The target is the ribonuclease VapC from Streptosporangiales. Its binding site is a largely hydrophobic surface formed by a helix, neighboring strands and loops, and the starting design is a 78-residue helical minibinder.

Target sequence: MYLLDKSALARIRVSDVIARALQPLFAARAVATCSVVDLEVLYSARDYAHYQRILHAQRQCVLLPLDEEVQARAMAVQRQLVEISQHRGIGPNELLIAACAEVHGATILHYGHAFDIISEVTGQPSLWVVPPGSVP

Starting binder: SMTELQKEQKKKLYKKHNKAVANGDSDPYHIALIAAAVAVEKGNADLLEKFINEEYPDDPKFKELLEEVKKVVEELKQ

In silico complex, binder last:
């Protein structure tokens, strides 16, 4: 399972080559969402018709719940980051997304340095969808 | 749940992808390594084969990746 962060979804949309290379993940139903990612993506809806199309696509993905274990793990990871002074610039959304992926055994696909920092603490698999700086 | 063979092969594919990312390599081959990891996890290479045959039919590095994944998928059936 691959949990796509909003930053990865934005980059998939701007590169047809990358979007096509990742299509087997969607066809195999290997793509997950969680409510944080869903809310972030739906925030960008232009109108209600666009909102409904995005929501329909999200319903085709595997939903990973933000349960009590995920919430506790996000808090524990933030504490570990504070202990090594790496917590600044790591927002609550990244912490919850990373904890959701870790607890439910998903790999994060992203385009954000925060996930590299988090994975140094947790050891969880996370992947840049494209190299940093290769796209805007 | 995944077998130990599946876990090991996924780590190998992720390591290749991470090396390409560290080198700034945006070659579609290194992105296709993620799709290969999905094929290993699902124990099925059919979607990866369709993609490679449609988009990169004459590229030997994509053919080699497909054959490596097919070997792993076949081994999982034993």
């Amino acid at each position: 399972m691959y949990l796509l962060d909003k930053s990865a979804l934005a980059r998939i949309r701007v590169s047809d080559v990358i979007a096509r290379a990742l299509q087997p993940l969607f066809a195999a139903r290997a793509v997950a969402t969680c409510s944080v990612v869903d809310l972030e993506v739906l925030y960008s809806a232009r109108d209600y018709a666009h909102y409904q199309r995005i929501l329909h696509a999200q319903r085709q993905c595997v939903l990973l719940p933000l349960d009590e274990e995920v919430q506790a793990r996000a808090m524990a990871v933030q504490r570990q980051l504070v202990e090594i002074s790496q917590h600044r610039g790591i927002g609550p959304n990244e912490l919850l997304i990373a904890a959701c992926a870790e607890v439910h055994g998903a790999t994060i696909l992203h385009y954000g340095h925060a996930f590299d920092i988090i994975s140094e603490v947790t050891g969880q698999p996370s992947l840049w969808v494209v190299p940093p700086g290769s796209v805007p | 749940s995944m077998t130990e063979l599946q876990k090991e092969q996924k780590k190998k594919l992720y390591k290749k992808h991470n090396k390409a990312v560290a080198n700034g390599d945006s070659d579609p081959y290194h992105i296709a390594l993620i799709a290969a990891a999905v094929a290993v996890e699902k124990g099925n290479a059919d979607l990866l084969e369709k993609f490679i045959n449609e988009e990169y039919p004459d590229d030997p590095k994509f053919k080699e990746l497909l054959e490596e994944v097919k070997k792993v998928v076949e081994e999982l059936k034993q």

All structures and outcomes here are computed rather than measured, so real binding may differ. Each round mutates the current lead, the best binder so far, and is compared with it.

## Round 1: K42M

Problem: What does K42M, in the binder's second helix, do to predicted binding?

Solution: It is essentially unchanged. Lysine and methionine both rest against target A28, suggesting that the charge matters little. The starting design remains the lead.

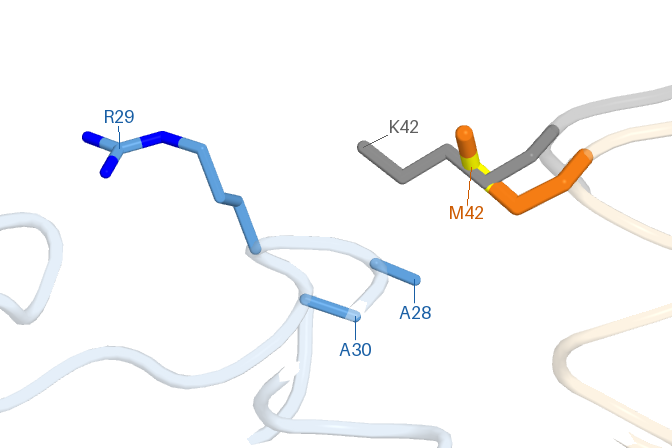
K42M near target A28, R29 and A30, with the old side chain gray, the new one orange and target residues blue. Throughout, dashed lines are the polar contacts of just the one model drawn; only those that persist from model to model count as bonds in the text.

## Round 2: H17L

Problem: How does H17L, in the first helix, fare?

Solution: Predicted affinity falls, and the mutation is dropped. Histidine lies against target L127 and hydrogen-bonds to the backbone of target W128. Leucine's side chain cannot form that bond, which may be why the variant finds no reliable placement.

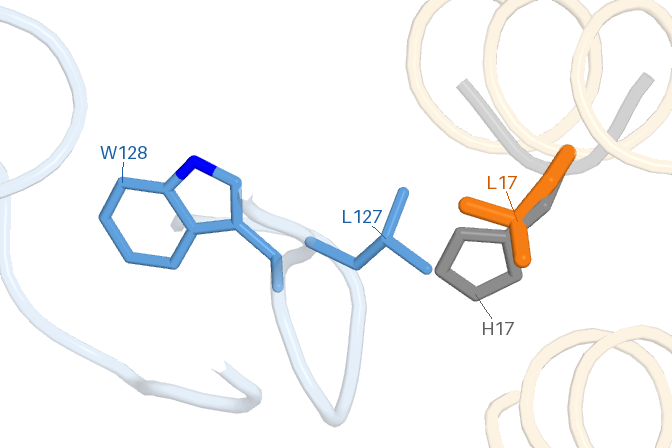
H17L beside target L127 and W128.

## Round 3: H30L

Problem: What follows from H30L, in the second helix?

Solution: Predicted affinity rises sharply, and this becomes the current lead. Histidine made no consistent contact, whereas leucine nestles against target V130 and P131, probably shielding this nonpolar loop from water. Binder I34 also reaches target L109, although binder A35 loosens from target P24.

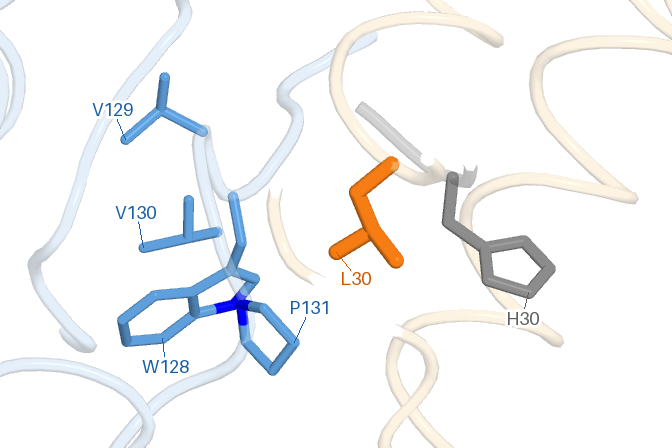
H30L beside target W128, V129, V130 and P131.

## Round 4: L30F, I34L, K42Y

Problem: How do L30F, I34L and K42Y, all in the second helix, perform together?

Solution: They are strongly disfavored by the calculation and discarded. F30 loses leucine's hold on target V130 and P131, and L34 trades target Y2 and L25 for L22. Y42 gains packing and a hydrogen bond to the backbone of target M1, apparently too little to compensate. No mutation can be singled out.

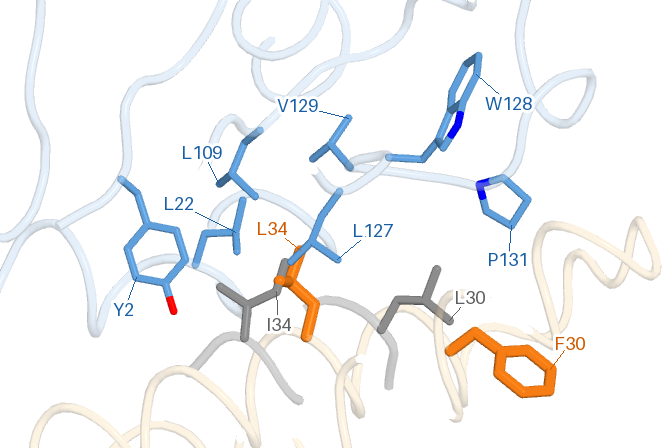
I34L and L30F near target Y2, L22, L109, L127 and P131.

## Round 5: D27N

Problem: What happens with D27N, early in the second helix?

Solution: Predicted binding is reduced, so aspartate stays. Both residues touch target V130 and hydrogen-bond to target S134. The negative charge may matter, but the contacts do not explain the result.

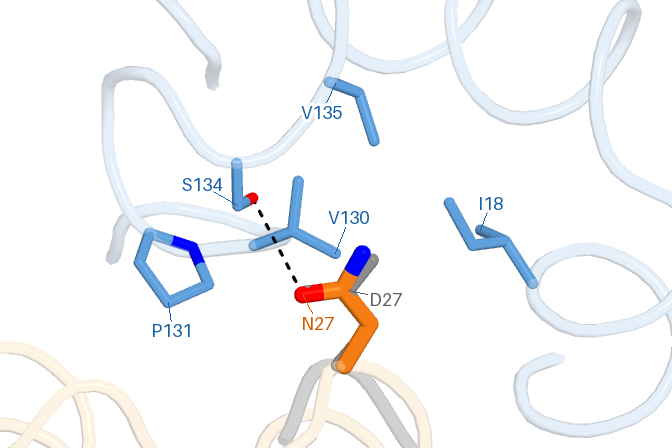
D27N near target V130, P131 and S134.

## Round 6: Y56D

Problem: What is the effect of Y56D, in a binder loop?

Solution: Predicted affinity falls steeply, and the lead is unchanged. Tyrosine only grazes target V17, and aspartate has no stable contact. However, binder P28 loses target V17 and binder I31 loses target I18 and L22, so the ring may help position the second helix.

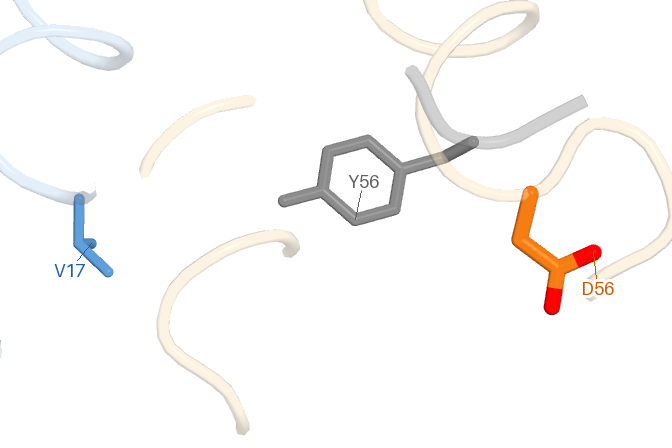
Y56D near target V17.

## Round 7: L30W

Problem: How does the second helix respond to L30W?

Solution: The mutation is computed to be unfavorable, and leucine is kept. Tryptophan still meets target V130 and P131, but binder H17, D27 and P28 lose packing against target W128, V130 and V17, respectively. The bulky ring plausibly shifts its neighbors.

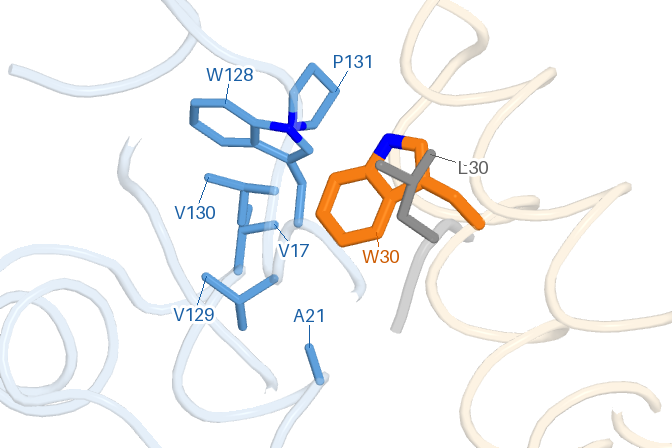
L30W near target W128, V130 and P131.

## Round 8: N18P, V21S, A35M

Problem: What comes of N18P and V21S in the first helix, with A35M in the second?

Solution: The set is predicted to be highly deleterious and is dropped. In the lead, V21 rests on target W128, N18 brushes target L127, and A35 skims target P24 and L25. The variant has no dependable docked position. Proline could disrupt the helix, serine sheds nonpolar surface and methionine could crowd the interface, but their effects are inseparable here.

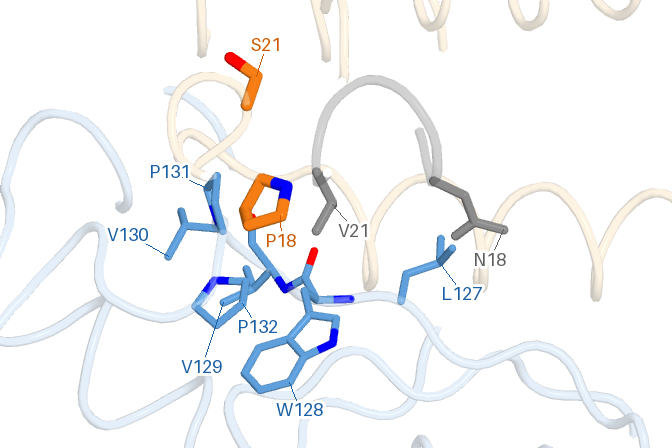
V21S and N18P, laid onto the lead's pose, near target L127, W128 and P131.

## Round 9: Y14K

Problem: How is Y14K, in the first helix, received?

Solution: Predicted binding is greatly reduced, so tyrosine stays. It hydrogen-bonds to target Y2 and T107 and lies against both, as well as P125 and L127. Lysine keeps only target L127, suggesting that this lead relies on tyrosine's ring and hydroxyl.

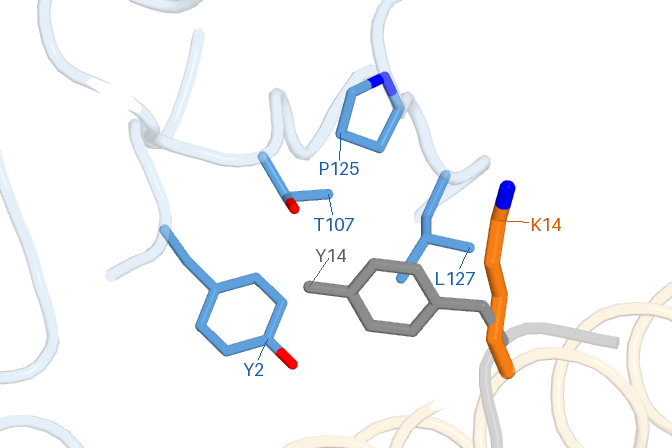
Y14K near target Y2, T107, P125 and L127.

## Round 10: L30F

Problem: What does L30F do by itself in the second helix?

Solution: Predicted affinity falls, and leucine remains. Phenylalanine fails to keep leucine's contact with target V130 and P131, and binder Y14 loses target T107 and P125. Taken with tryptophan, this suggests that a flexible, branched side chain fits better than a rigid ring.

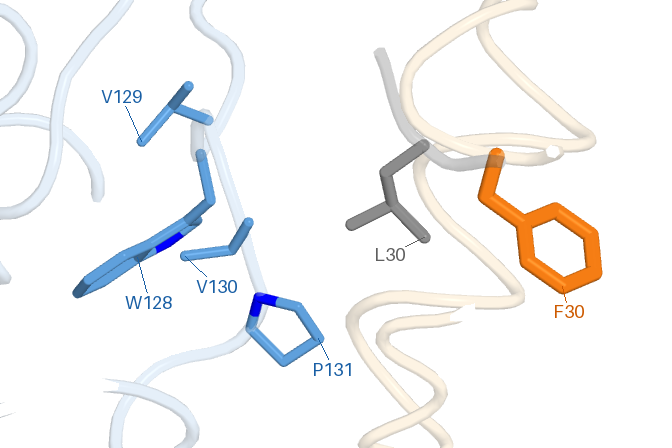
L30F beside target W128, V129, V130 and P131.

## Round 11: D27E, I34F, E41T

Problem: What results from combining D27E, I34F and E41T along the second helix?

Solution: The combination is computed to be very unfavorable and is rejected. In the lead, D27 hydrogen-bonds to target S134, E41 hydrogen-bonds to target Y2, and I34 sits among target Y2, L25, L109 and L127. The variant cannot be placed with confidence. Phenylalanine may overfill that pocket, though altered reach at either polar position could also contribute.

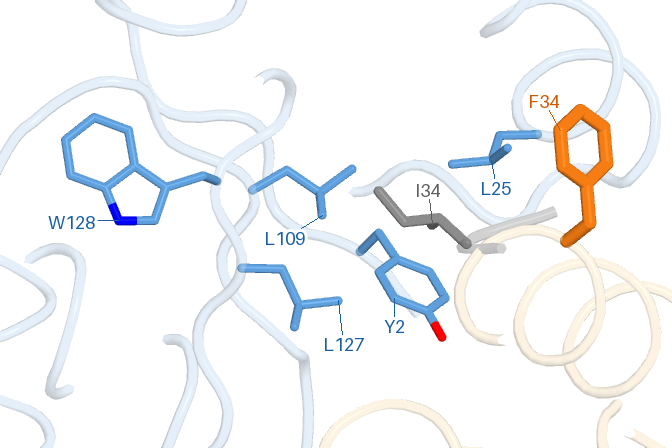
I34F, laid onto the lead's pose, among target Y2, L25, L109 and L127.

## Round 12: L47F

Problem: How does L47F, in the third helix, turn out?

Solution: It is heavily disfavored by the calculation and not kept. Leucine covers target P24, A27 and A28, while phenylalanine loses A27. Binder Y14 and H17 also lose some packing, so a large ring on this shallow surface may tilt the binder.

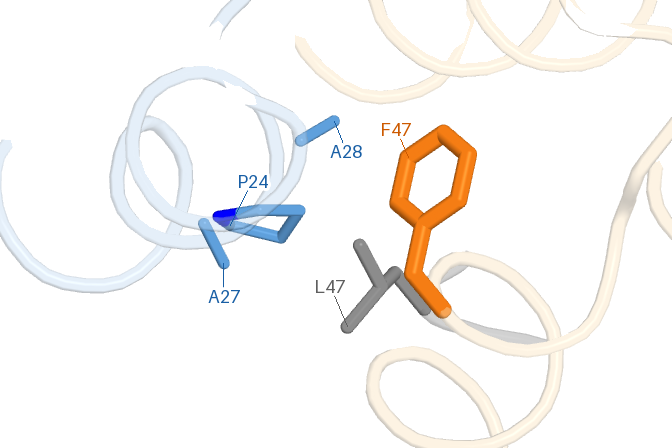
L47F against target P24, A27 and A28.

## Round 13: H17R

Problem: What does H17R bring to the first helix?

Solution: Predicted binding is improved, giving a new lead. Arginine gives up histidine's packing on target L127 and W128 but hydrogen-bonds to the backbone of both W128 and V129. Its long, donor-rich side chain seems suited to exposed backbone carbonyls. Meanwhile, binder V21 gains target P131, and binder Y14 loses target T107 and its packing on Y2.

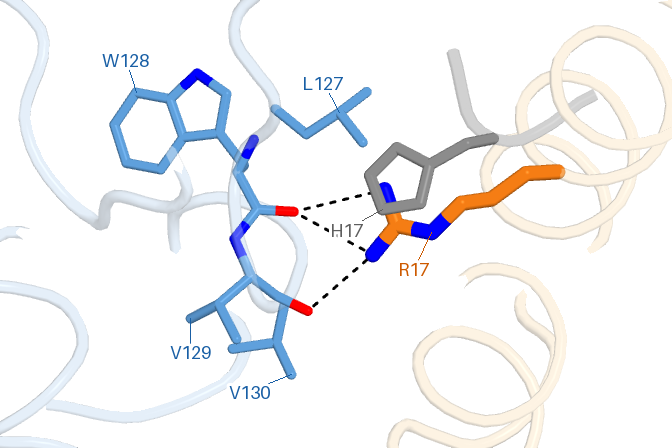
H17R beside target L127, W128, V129 and V130.

## Round 14: Y14K, A35V, L47P

Problem: What happens when Y14K, A35V and L47P, one in each helix, arrive together?

Solution: Predicted affinity rises, and all three enter the current lead. V35 settles onto target P24 and L25, which alanine only skimmed. P47 keeps target A28 and exchanges A27 for P24. K14 forfeits tyrosine's hydrogen bond to target Y2 and contact with L127, which binder R17 now touches.

Y14K alone was strongly disfavored in round 9, but tyrosine has since lost part of its role, perhaps making it cheaper to replace. Better nonpolar packing may offset the loss, although no single mutation can take the credit.

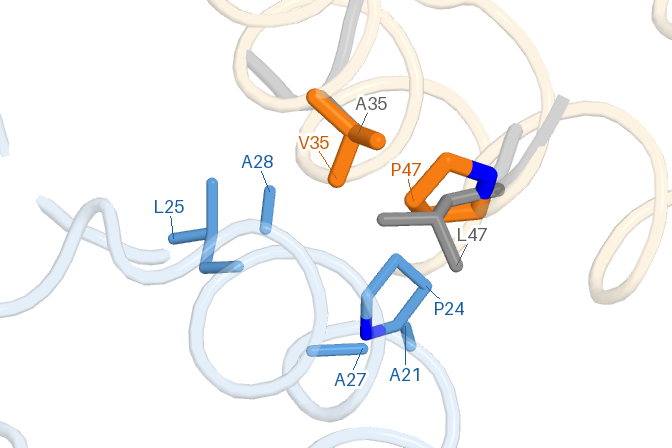
L47P and A35V near target P24, L25, A27 and A28.

## Round 15: V21L, A37V, E55D

Problem: How do V21L, A37V and E55D, spread across the three helices, fare?

Solution: Predicted binding is much reduced, and the lead stands. L21 retains target P131, V37 gains only a faint touch on target Y2, and D55 preserves the salt bridge with target R20. Elsewhere, binder R17 loses its bond to target V129 and binder I31 loses target V130. These indirect losses may explain the drop, but cannot be traced to one mutation.

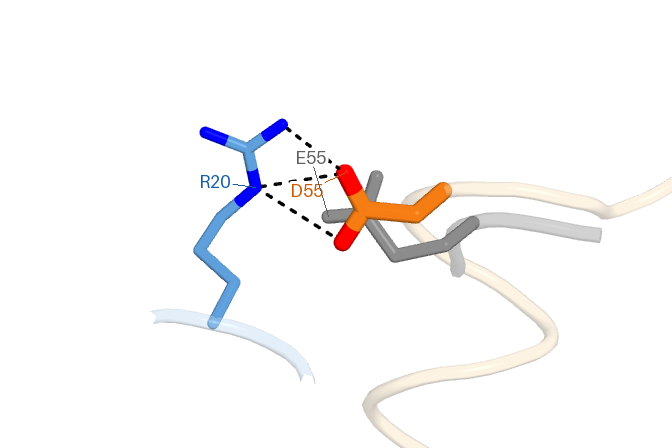
E55D beside target R20.

## Round 16: R17Q, L48D, E55L

Problem: What follows from R17Q in the first helix, with L48D and E55L in the third?

Solution: Predicted affinity falls sharply, and the set is discarded. No trustworthy complex emerges. Glutamine may be too short for arginine's backbone bonds to target W128 and V129, leucine cannot replace glutamate's salt bridge with target R20, and aspartate puts a charge where L48 brushed target P24. Any of these could contribute.

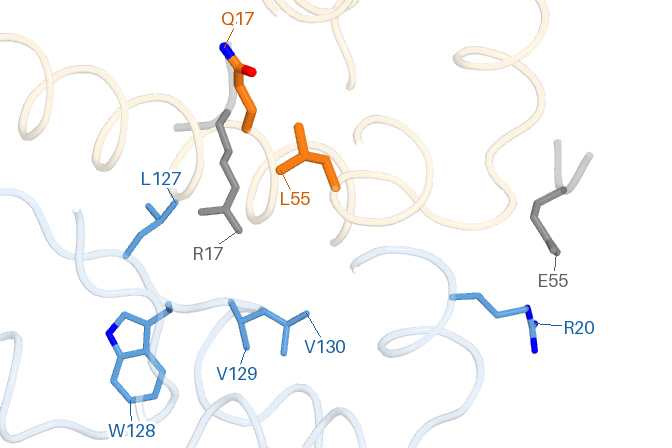
R17Q and E55L, laid onto the lead's pose, near target R20, W128 and V129.

## Round 17: D27V, E41V, F51V

Problem: What is the effect of D27V and E41V in the second helix, with F51V in the third?

Solution: They are predicted to be strongly deleterious and are not adopted. V27 keeps target V130 and adds I18, while V41 loses glutamate's faint contact with target M1. F51 spanned target R20, A21 and P24, but valine reaches only P24. That lost coverage is a plausible cause, though it is not tested alone.

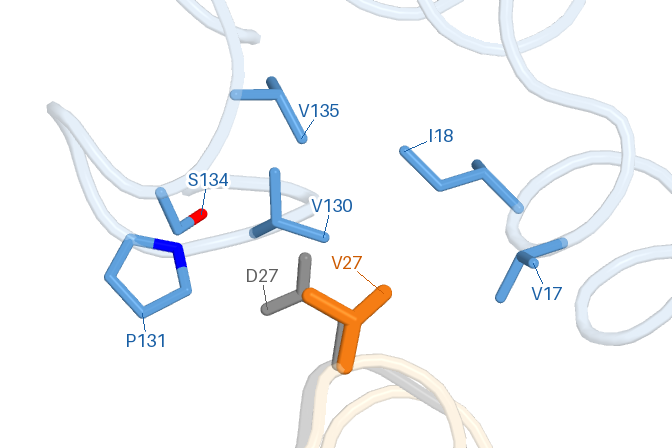
D27V near target I18, V130 and S134.

## What this target wants

The best design is the round 14 lead, carrying Y14K, H17R, H30L, A35V and L47P. Its interface is confidently modelled, and its predicted binding is greatly improved over the start.

Final binder: SMTELQKEQKKKLKKKRNKAVANGDSDPYLIALIVAAVAVEKGNADPLEKFINEEYPDDPKFKELLEEVKKVVEELKQ

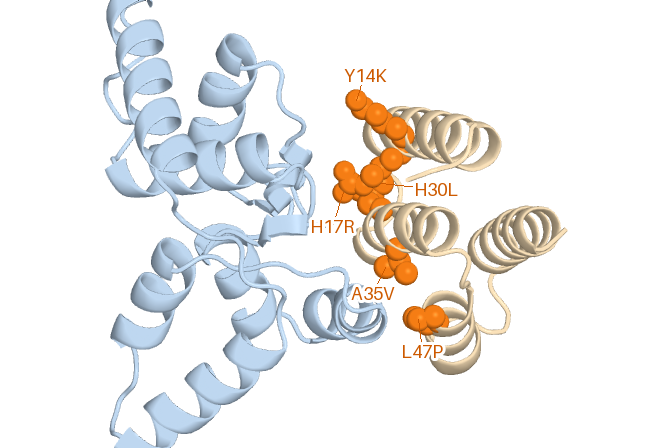
The final complex, with the target pale blue, the binder pale orange and side chains that differ from the start as orange spheres.

The predictions favor an aliphatic second helix on the binder: L30 against target P131, I31 across target I18, A21, L22, V129 and V130, and I34 and V38 against target Y2 and L25. Binder V35 and P47, adopted together with K14, place compact nonpolar side chains around target P24, which the broad ring of binder F51 also covers.

At the edges, the calculation favors a long hydrogen-bond donor, binder R17, facing the backbone of target W128 and V129. The design also retains an acidic residue, E55, opposite target R20. Aspartate is preferred to asparagine at binder position 27, while position 42 tolerates lysine or methionine.

The predictions argue against aromatic rings at binder positions 30 and 47, leucine at 17 and aspartate at 56. They also favor keeping tyrosine at 14 while it is fully engaged with target Y2 and T107.